# Reading an antibody interface on a STAS/SEC14 domain protein

The binder covers a patch of a STAS/SEC14 domain-containing protein from Pseudomonadota where loops rich in aspartate and glutamate lie beside strands bearing several hydrophobic side chains. It is an antibody Fv, made of the variable domains of a heavy chain (HC) and a light chain (LC).

Target sequence: MTIELKPVKIDTGSPDEEGRLAFAGDRLVAVLVLLSDEHAEAGKWFLEAGFGKLNVRPEPVFRDLAEASRWIEAQLKRALF

Starting design: VH: QVQLVQSGAEVKKPGASVKVSCKGSGYNFAIEIMHWVRQAPGQRLEWIGEIHPGRGFIKYNQKFKGRVTLTVDISASTAYMELSSLRSEDTAVYYCARLVYDKDTKNSYLIWGQGTLVTVSS VL: DVVMTQSPLSLPVTPGEPASISCRSSQSLVSSKGKTKLNWYLQKPGQSPQLLIYGVSNRFSGVPDRFSGSGSGTDFTLKISRVEAEDVGVYYCMQHRQAPTTFGQGTKVEIK

This is the structural model for those sequences.
């Protein structure tokens, strides 16, 4: 299963506006936000929203988009078994 | 009207802990980073740390390693700073300050609470 | 850590005369988005710090136009075109380009 990431701007009410829509096929499964340089975690990606099995707390932070994609794939594969 | 209102002055003995509260009103508490800064008498402003209320990110100044804890209560729109193992040199005015984002200029700035005097004496 | 250095540390002024405060950072304050993370605060006697200037040169709402900020990279200046009695206090530059957030030593402006 391949996760496709589509760039988007997200109105978070903060400088964290750069985002990605994560798709598994034709299904939106997550929204990722790039944390701005006003954060201790600046430059990392935050799970702004996870749908279904990805709706987890606390929401994870990813070092980069590759890590985020691998995590999403792993969560969705857990469901397929 | 937007306000940050801090808890009242505290007098503590060395070795004790203090917990300062900062209640925010009139804005979306969950989306703005809250900073904590102190000022000892005659000294410059010193950053303690920051917390993102909605996302839960926390960063501490390493100077306070292991002695400071930042928390929030979102339902009460209140941030807390707890400092343990107090020493006389922790005597200072403690400020909360919210980090405001101005979308027009794409710049951010601090808006400060009134301050809380913490006095540590034997 | 980013070291912020202000000069002068004490600035006695005659009312109606100009004042100039210098702030230098040990590293560039320009972010990857091209924003310079340098702000100016005034702490009047007995009060908490209040915002004057943000992003180098943006005057905060309600701040008189006799206050202006300039500079780039690592060198910054706050100017008061005509000092008034209400302007006394300690002026701080602050960087928030990277943690820990750091402040200059302060410049105490007082009437002589």
């Amino acid at each position: 299963m391949t996760i496709e990431l589509k760039p988007v701007k997200i109105d978070t009410g903060s400088p964290d506006e750069e985002g990605r829509l994560a798709f598994a096929g034709d299904r939106l499964v997550a929204v990722l936000v790039l944390l701005s340089d006003e954060h201790a975690e600046a430059g990392k990606w935050f799970l702004e929203a996870g749908f279904g099995k990805l709706n987890v707390r606390p929401e994870p932070v990813f070092r980069d988009l590759a890590e985020a994609s691998r995590w999403i794939e792993a969560q969705l594969k857990r469901a397929l078994f | 009207q937007v306000q940050l209102v801090q808890s009242g002055a505290e007098v503590k003995k060395p070795g004790a802990s203090v917990k300062v509260s900062c209640k925010g009103s009139g804005y979306n508490f969950a989306i703005e980073i809250m900073h904590w800064v102190r000022q000892a008498p005659g000294q410059r402003l010193e950053w303690i740390g920051e917390i993102h209320p909605g996302r839960g990110f926390i960063k501490y100044n390493q100077k306070f390693k292991g002695r400071v804890t930042l928390t929030v209560d979102i339902s009460a729109s209140t941030a807390y700073m707890e400092l343990s193992s107090l020493r006389s040199e922790d005597t200072a005015v403690y400020y909360c300050a919210r980090l405001v984002y101005d979308k027009d200029t794409k710049n951010s700035y601090l808006i400060w609470g009134q301050g809380t005097l913490v006095t540590v004496s034997s | 850590d980013v070291v912020m250095t202000q000069s002068p540390l004490s600035l006695p002024v005659t009312p109606g005369e100009p004042a100039s405060i210098s702030c230098r950072s040990s590293q560039s304050l320009v972010s990857s988005k091209g924003k310079t993370k340098l702000n100016w605060y005034l702490q009047k006697p007995g009060q908490s710090p209040q915002l004057l200037i943000y992003g180098v040169s943006n005057r905060f709402s309600g701040v008189p136009d006799r206050f202006s900020g300039s500079g780039s990279g690592t060198d910054f200046t706050l100017k008061i075109s005509r000092v008034e009695a209400e302007d006394v206090g300690v002026y701080y530059c602050m960087q928030h380009r990277q943690a820990p957030t750091t402040f200059g030593q302060g410049t105490k402006v007082e009437i002589k």

Every structure and every effect on binding described here is a computer model's presumably sensible estimate, and none has been measured. Numbering runs sequentially along each chain rather than following an antibody scheme. Each trial alters the best design so far, called the incumbent, and is judged against it.

## CDR-H2 and CDR-H1

In CDR-H2, HC Arg55 forms salt bridges with target Asp16 and Glu48 and lies against Asp16, Leu35 and Phe46. What does HC Arg55Ser do?

The variant is predicted to bind much more weakly, so arginine stays. The model cannot place this binder with confidence, leaving its contacts unknown. Serine is probably too small and polar to cover the surface that arginine's long side chain reaches.

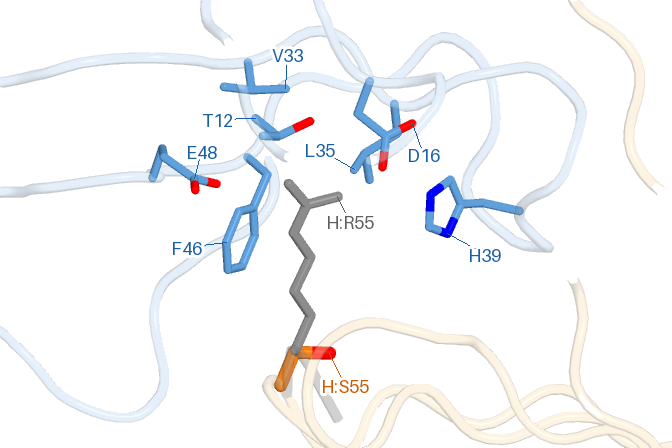
HC Arg55Ser is overlaid on the incumbent's pose near target Asp16, Leu35, Phe46 and Glu48, with the old side chain gray, the new one orange and target residues blue. Each close-up shows one of several predicted models, with close polar atoms joined by dashes; the discussion ignores those that don't recur across predictions.

HC Ile31, in CDR-H1, rests against target Gly13. How does HC Ile31Glu fare?

By the model, it is less likely to bind, and the substitution is dropped. No reliable pose emerges. Glycine leaves backbone exposed for a nonpolar group to cover, and glutamate may do that poorly while also bringing negative charge toward an acidic loop.

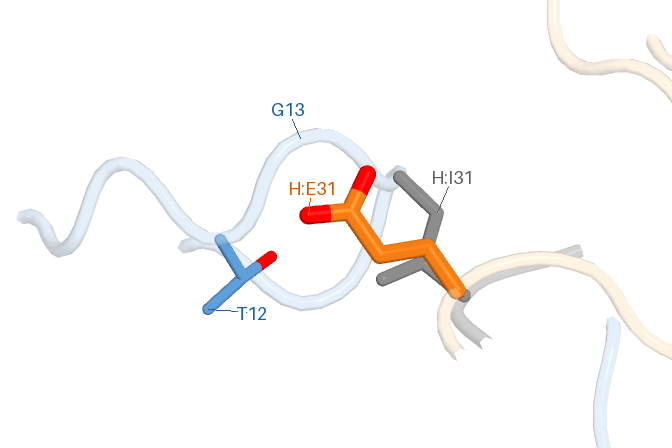
HC Ile31Glu is shown beside target Thr12 and Gly13.

## Around target Pro15 and His39

The ring of HC Tyr101, in CDR-H3, meets target Ser14 and Pro15. What follows when HC Tyr101Phe removes its hydroxyl?

Predicted binding is about the same, and the incumbent stands. Phenylalanine still touches target Pro15, though not Ser14. Elsewhere, HC Phe57 loses contact with target Glu41, and HC Lys103 loses its salt bridge to target Asp11. The ring appears sufficient, as aromatic faces often sit well against proline.

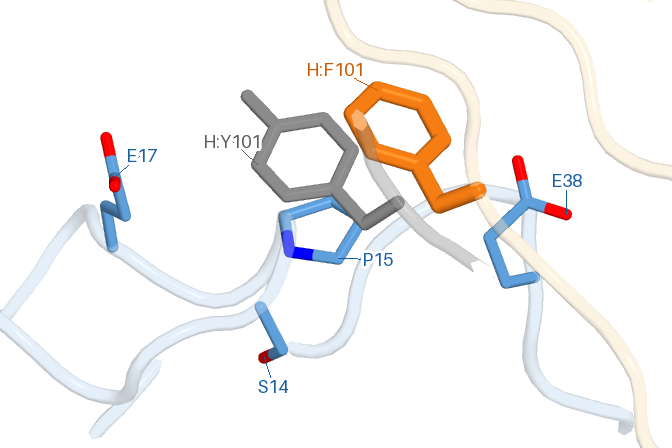
HC Tyr101Phe appears with target Ser14, Pro15, Glu17 and Glu38.

Further along CDR-H3, the incumbent's HC Lys103 makes a salt bridge with target Asp11. What is the effect of HC Lys103Trp?

The design is predicted to bind more tightly and becomes the incumbent. Tryptophan gives up the salt bridge and spreads over target Ser14, Pro15 and Glu17. HC Glu50 gains a hydrogen bond to the backbone of target Ala40, while HC Tyr101 trades contact with target Ser14 for Glu38. A broad ring covering the loop plausibly offers more than a charge pair that competes with water.

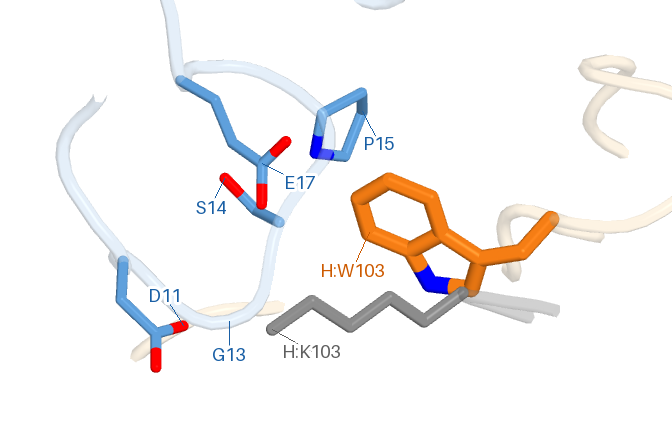
HC Lys103Trp is drawn with target Asp11, Ser14, Pro15 and Glu17.

HC His52, in CDR-H2, leans on target His39. How does the design respond to HC His52Ala?

The modelled interface is about as good as before, and histidine is retained. Alanine only grazes target His39, while HC Ile33 picks up contact with target Glu38. This suggests that the contact between the histidines contributes little.

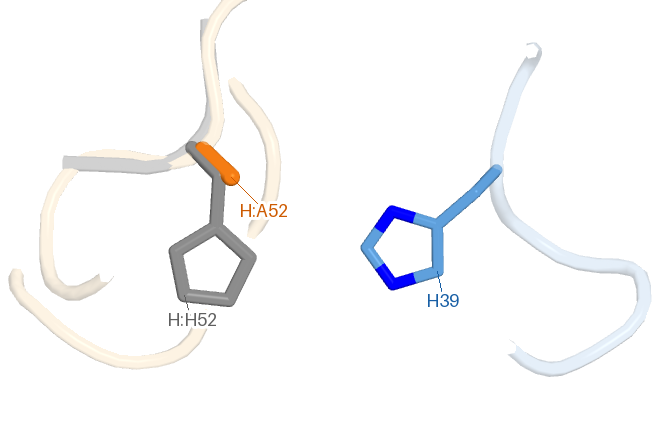
HC His52Ala is shown next to target His39.

HC Trp103 now lies across target Ser14, Pro15 and Glu17. Where does HC Trp103Ser leave the design?

It is far less likely to bind, by the model, so tryptophan is kept. There is no dependable pose to inspect, but serine presumably covers little of the loop. Together with the lysine comparison, this points to a preference for a large, flat side chain.

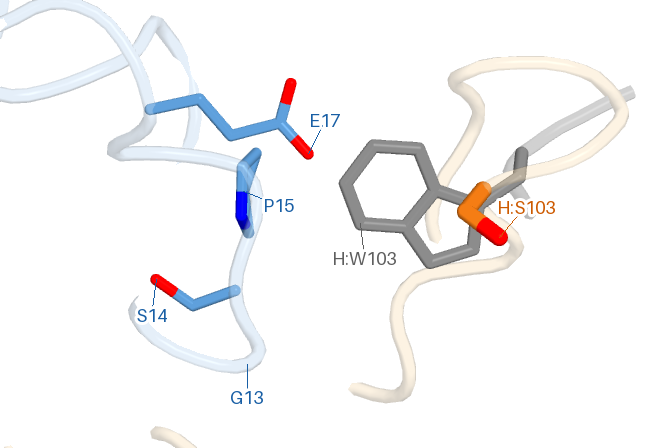
HC Trp103Ser appears with target Gly13, Ser14, Pro15 and Glu17.

## The target loop from Asp37 to His39

LC Lys33, in CDR-L1, only brushes target Asp37. What happens with LC Lys33Asp?

Binding is predicted to be weaker, and lysine remains. The model settles on no trustworthy arrangement. Charges act beyond touching distance, so a likely explanation is that aspartate turns attraction to this acidic loop into repulsion.

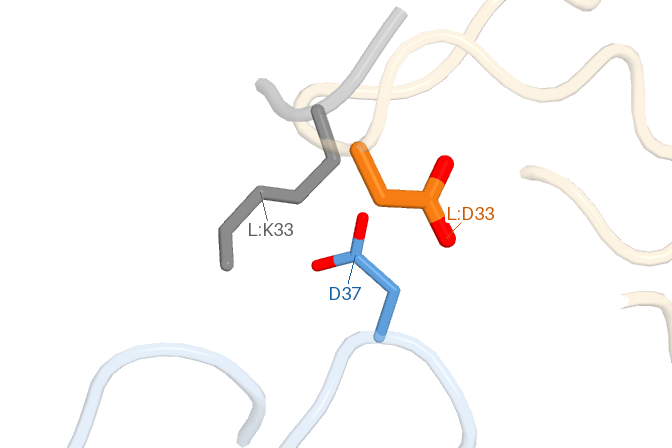
LC Lys33Asp is shown near target Asp37.

Nearby, LC Ser31 touches target Asp37 and forms a hydrogen bond with it. What comes of LC Ser31Ala?

The variant is about as likely to bind, by the model, and is not carried forward. Alanine still sits against target Asp37, which now forms a hydrogen bond with LC Ser32. That neighbor may make up for the missing hydroxyl.

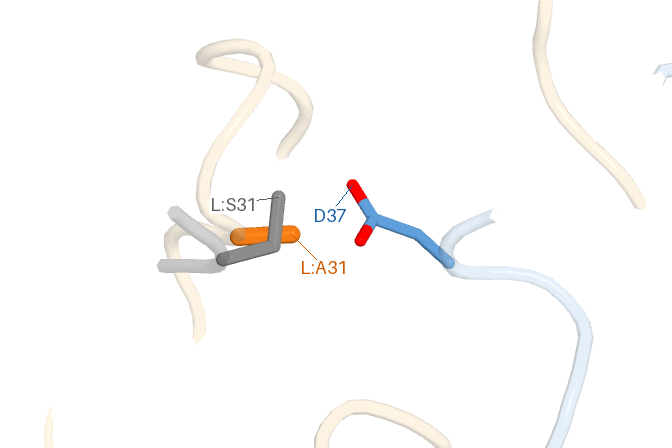
LC Ser31Ala is drawn beside target Asp37.

In the incumbent, HC Tyr101 contacts target Pro15 and Glu38. How does HC Tyr101Gln compare?

The modelled interface deteriorates sharply, and tyrosine stays. The pose is too uncertain to assign contacts. Since phenylalanine is tolerated in the earlier trial, the probable cause is loss of the aromatic ring, which a flexible polar amide cannot replace.

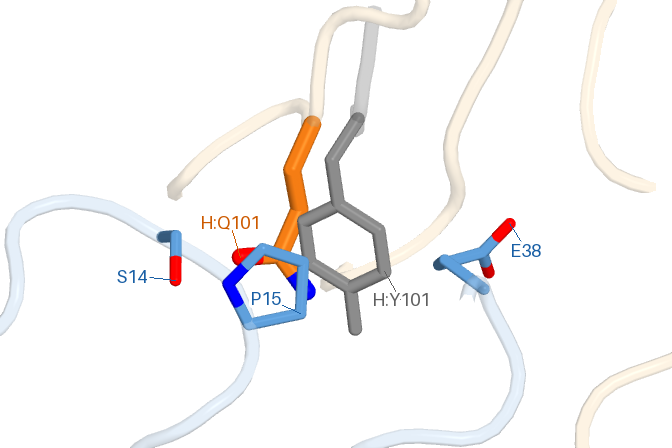
HC Tyr101Gln appears with target Ser14, Pro15 and Glu38.

HC Ile33, in CDR-H1, presses against target His39. What does the model make of HC Ile33Ser?

It predicts much weaker binding, so the incumbent is unchanged. The variant has no convincing placement on the target. Isoleucine's branched hydrocarbon probably gives the target histidine a supporting surface that small, polar serine cannot supply.

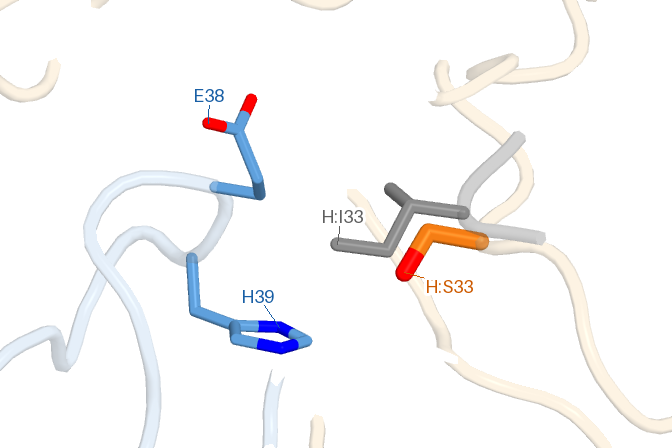
HC Ile33Ser is shown with target Glu38 and His39.

## CDR-H2 and CDR-L3

The incumbent's HC Arg55 lies against target Asp16 and Phe46, with salt bridges to Asp16 and Glu48. What is the result of HC Arg55Leu?

Predicted binding holds roughly steady, and arginine is retained. Leucine touches target Asp16 and Glu48 without salt bridges. HC His52 gains a hydrogen bond to target Ser14, HC Ile33 meets target Glu38, and HC Lys59 meets target Glu41, while HC Trp103 loses target Glu17. Positive charge thus seems dispensable here, perhaps because leucine's bulk and these adjustments compensate.

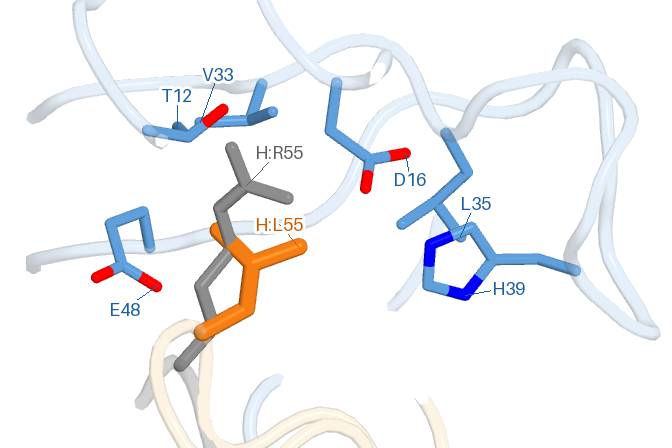
HC Arg55Leu is shown near target Asp16, Leu35 and Glu48, with the incumbent overlaid on the variant's pose.

HC His52 still rests on target His39. What does the larger ring of HC His52Tyr bring?

The modelled interface neither improves nor deteriorates appreciably, so histidine stays. Tyrosine touches the same target residue. With alanine also tolerated, this position appears fairly indifferent to size.

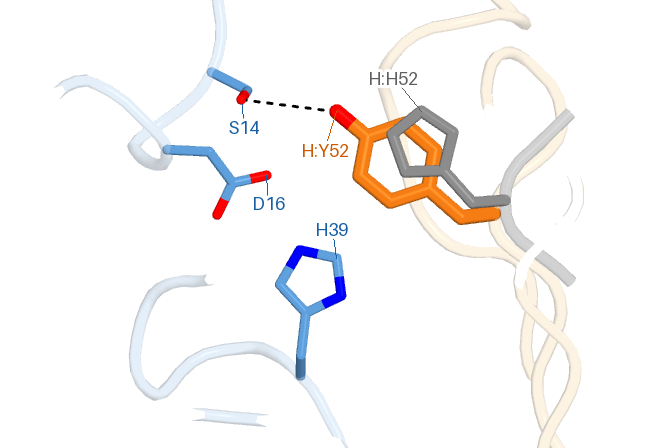
HC His52Tyr is drawn with target Ser14, Asp16 and His39.

LC His96, in CDR-L3, makes only glancing contact with target Glu38. How does LC His96Lys turn out?

The model finds binding about equally likely, and the substitution is not adopted. Lysine forms a hydrogen bond to the backbone of target Glu38. HC Ile33 also gains contact with that residue, and HC Lys59 forms a salt bridge with target Glu41. The added contacts do not explain the unchanged outcome.

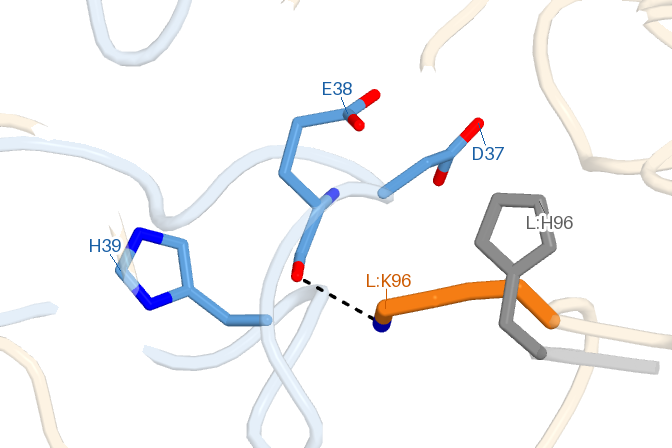
LC His96Lys appears with target Asp37, Glu38 and His39.

HC Arg55 pairs with target Asp16 and Glu48 and also reaches Phe46. What happens under HC Arg55Thr?

This design is predicted to bind far more weakly and is set aside. Its contacts cannot be read reliably. Threonine, like serine, is short and polar, whereas leucine and arginine extend farther and offer more hydrocarbon surface. Reach and bulk seem the best account of the whole series.

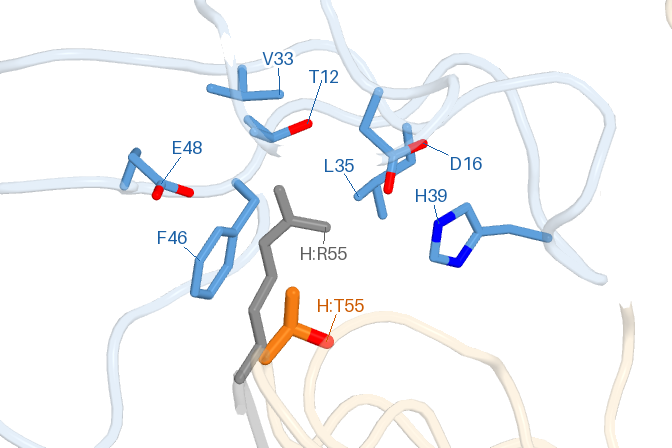
HC Arg55Thr is shown with target Asp16, Leu35, Phe46 and Glu48.

HC Phe57, in CDR-H2, sits against target Leu35 and Val61. What does HC Phe57Leu do?

The modelled interface improves greatly, and this variant becomes the incumbent. Leucine keeps contact with target Leu35 and meets Phe46 in place of Val61, while HC Ile33 gains contact with target Glu38. A smaller, branched side chain may nest against these hydrophobic strand residues better than a rigid ring, although so modest a change in contacts does not fully explain the size of the gain.

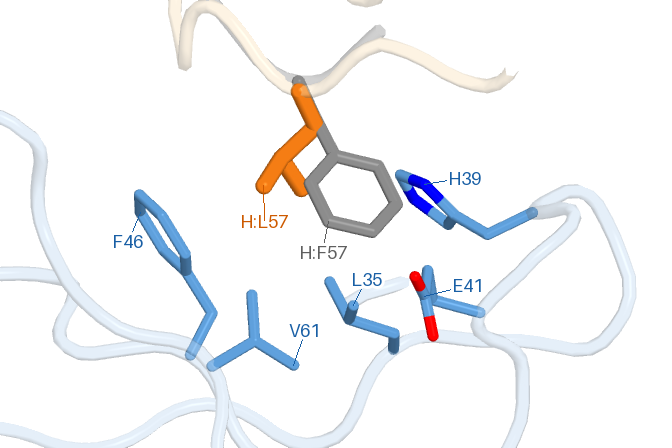
HC Phe57Leu is drawn with target Leu35, Phe46 and Val61.

## The whole interface

The best design overall is HC Phe57Leu + HC Lys103Trp, which is predicted to bind much more tightly than the starting design and has a confidently modelled interface.

Its sequence: VH: QVQLVQSGAEVKKPGASVKVSCKGSGYNFAIEIMHWVRQAPGQRLEWIGEIHPGRGLIKYNQKFKGRVTLTVDISASTAYMELSSLRSEDTAVYYCARLVYDWDTKNSYLIWGQGTLVTVSS VL: DVVMTQSPLSLPVTPGEPASISCRSSQSLVSSKGKTKLNWYLQKPGQSPQLLIYGVSNRFSGVPDRFSGSGSGTDFTLKISRVEAEDVGVYYCMQHRQAPTTFGQGTKVEIK

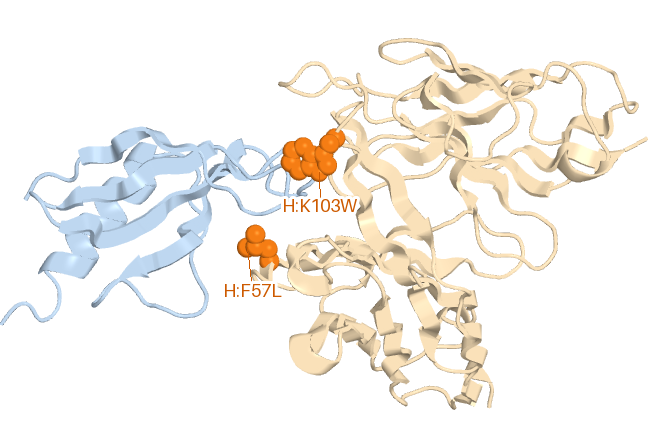
The whole complex shows the target in pale blue and the binder in pale orange, with HC Phe57Leu + HC Lys103Trp as orange spheres.

Although this surface is acidic, the predictions chiefly favor well-fitted bulk from the HC. They prefer aromatic side chains over target Pro15: tryptophan at HC 103, and tyrosine or phenylalanine at HC 101. They favor leucine over phenylalanine at HC 57, against target Leu35 and Phe46, and isoleucine at HC 31 and HC 33, against target Gly13 and His39 respectively. HC 55 appears to need reach, which either arginine or leucine provides.

HC 52, LC 31 and LC 96 tolerate the substitutions tried, and extra polar contacts do not necessarily tighten predicted binding. The predictions argue against short polar side chains at HC 33, HC 55 and HC 103, against losing the ring at HC 101, and against negative charge at HC 31 or LC 33, close to the target's acidic loops.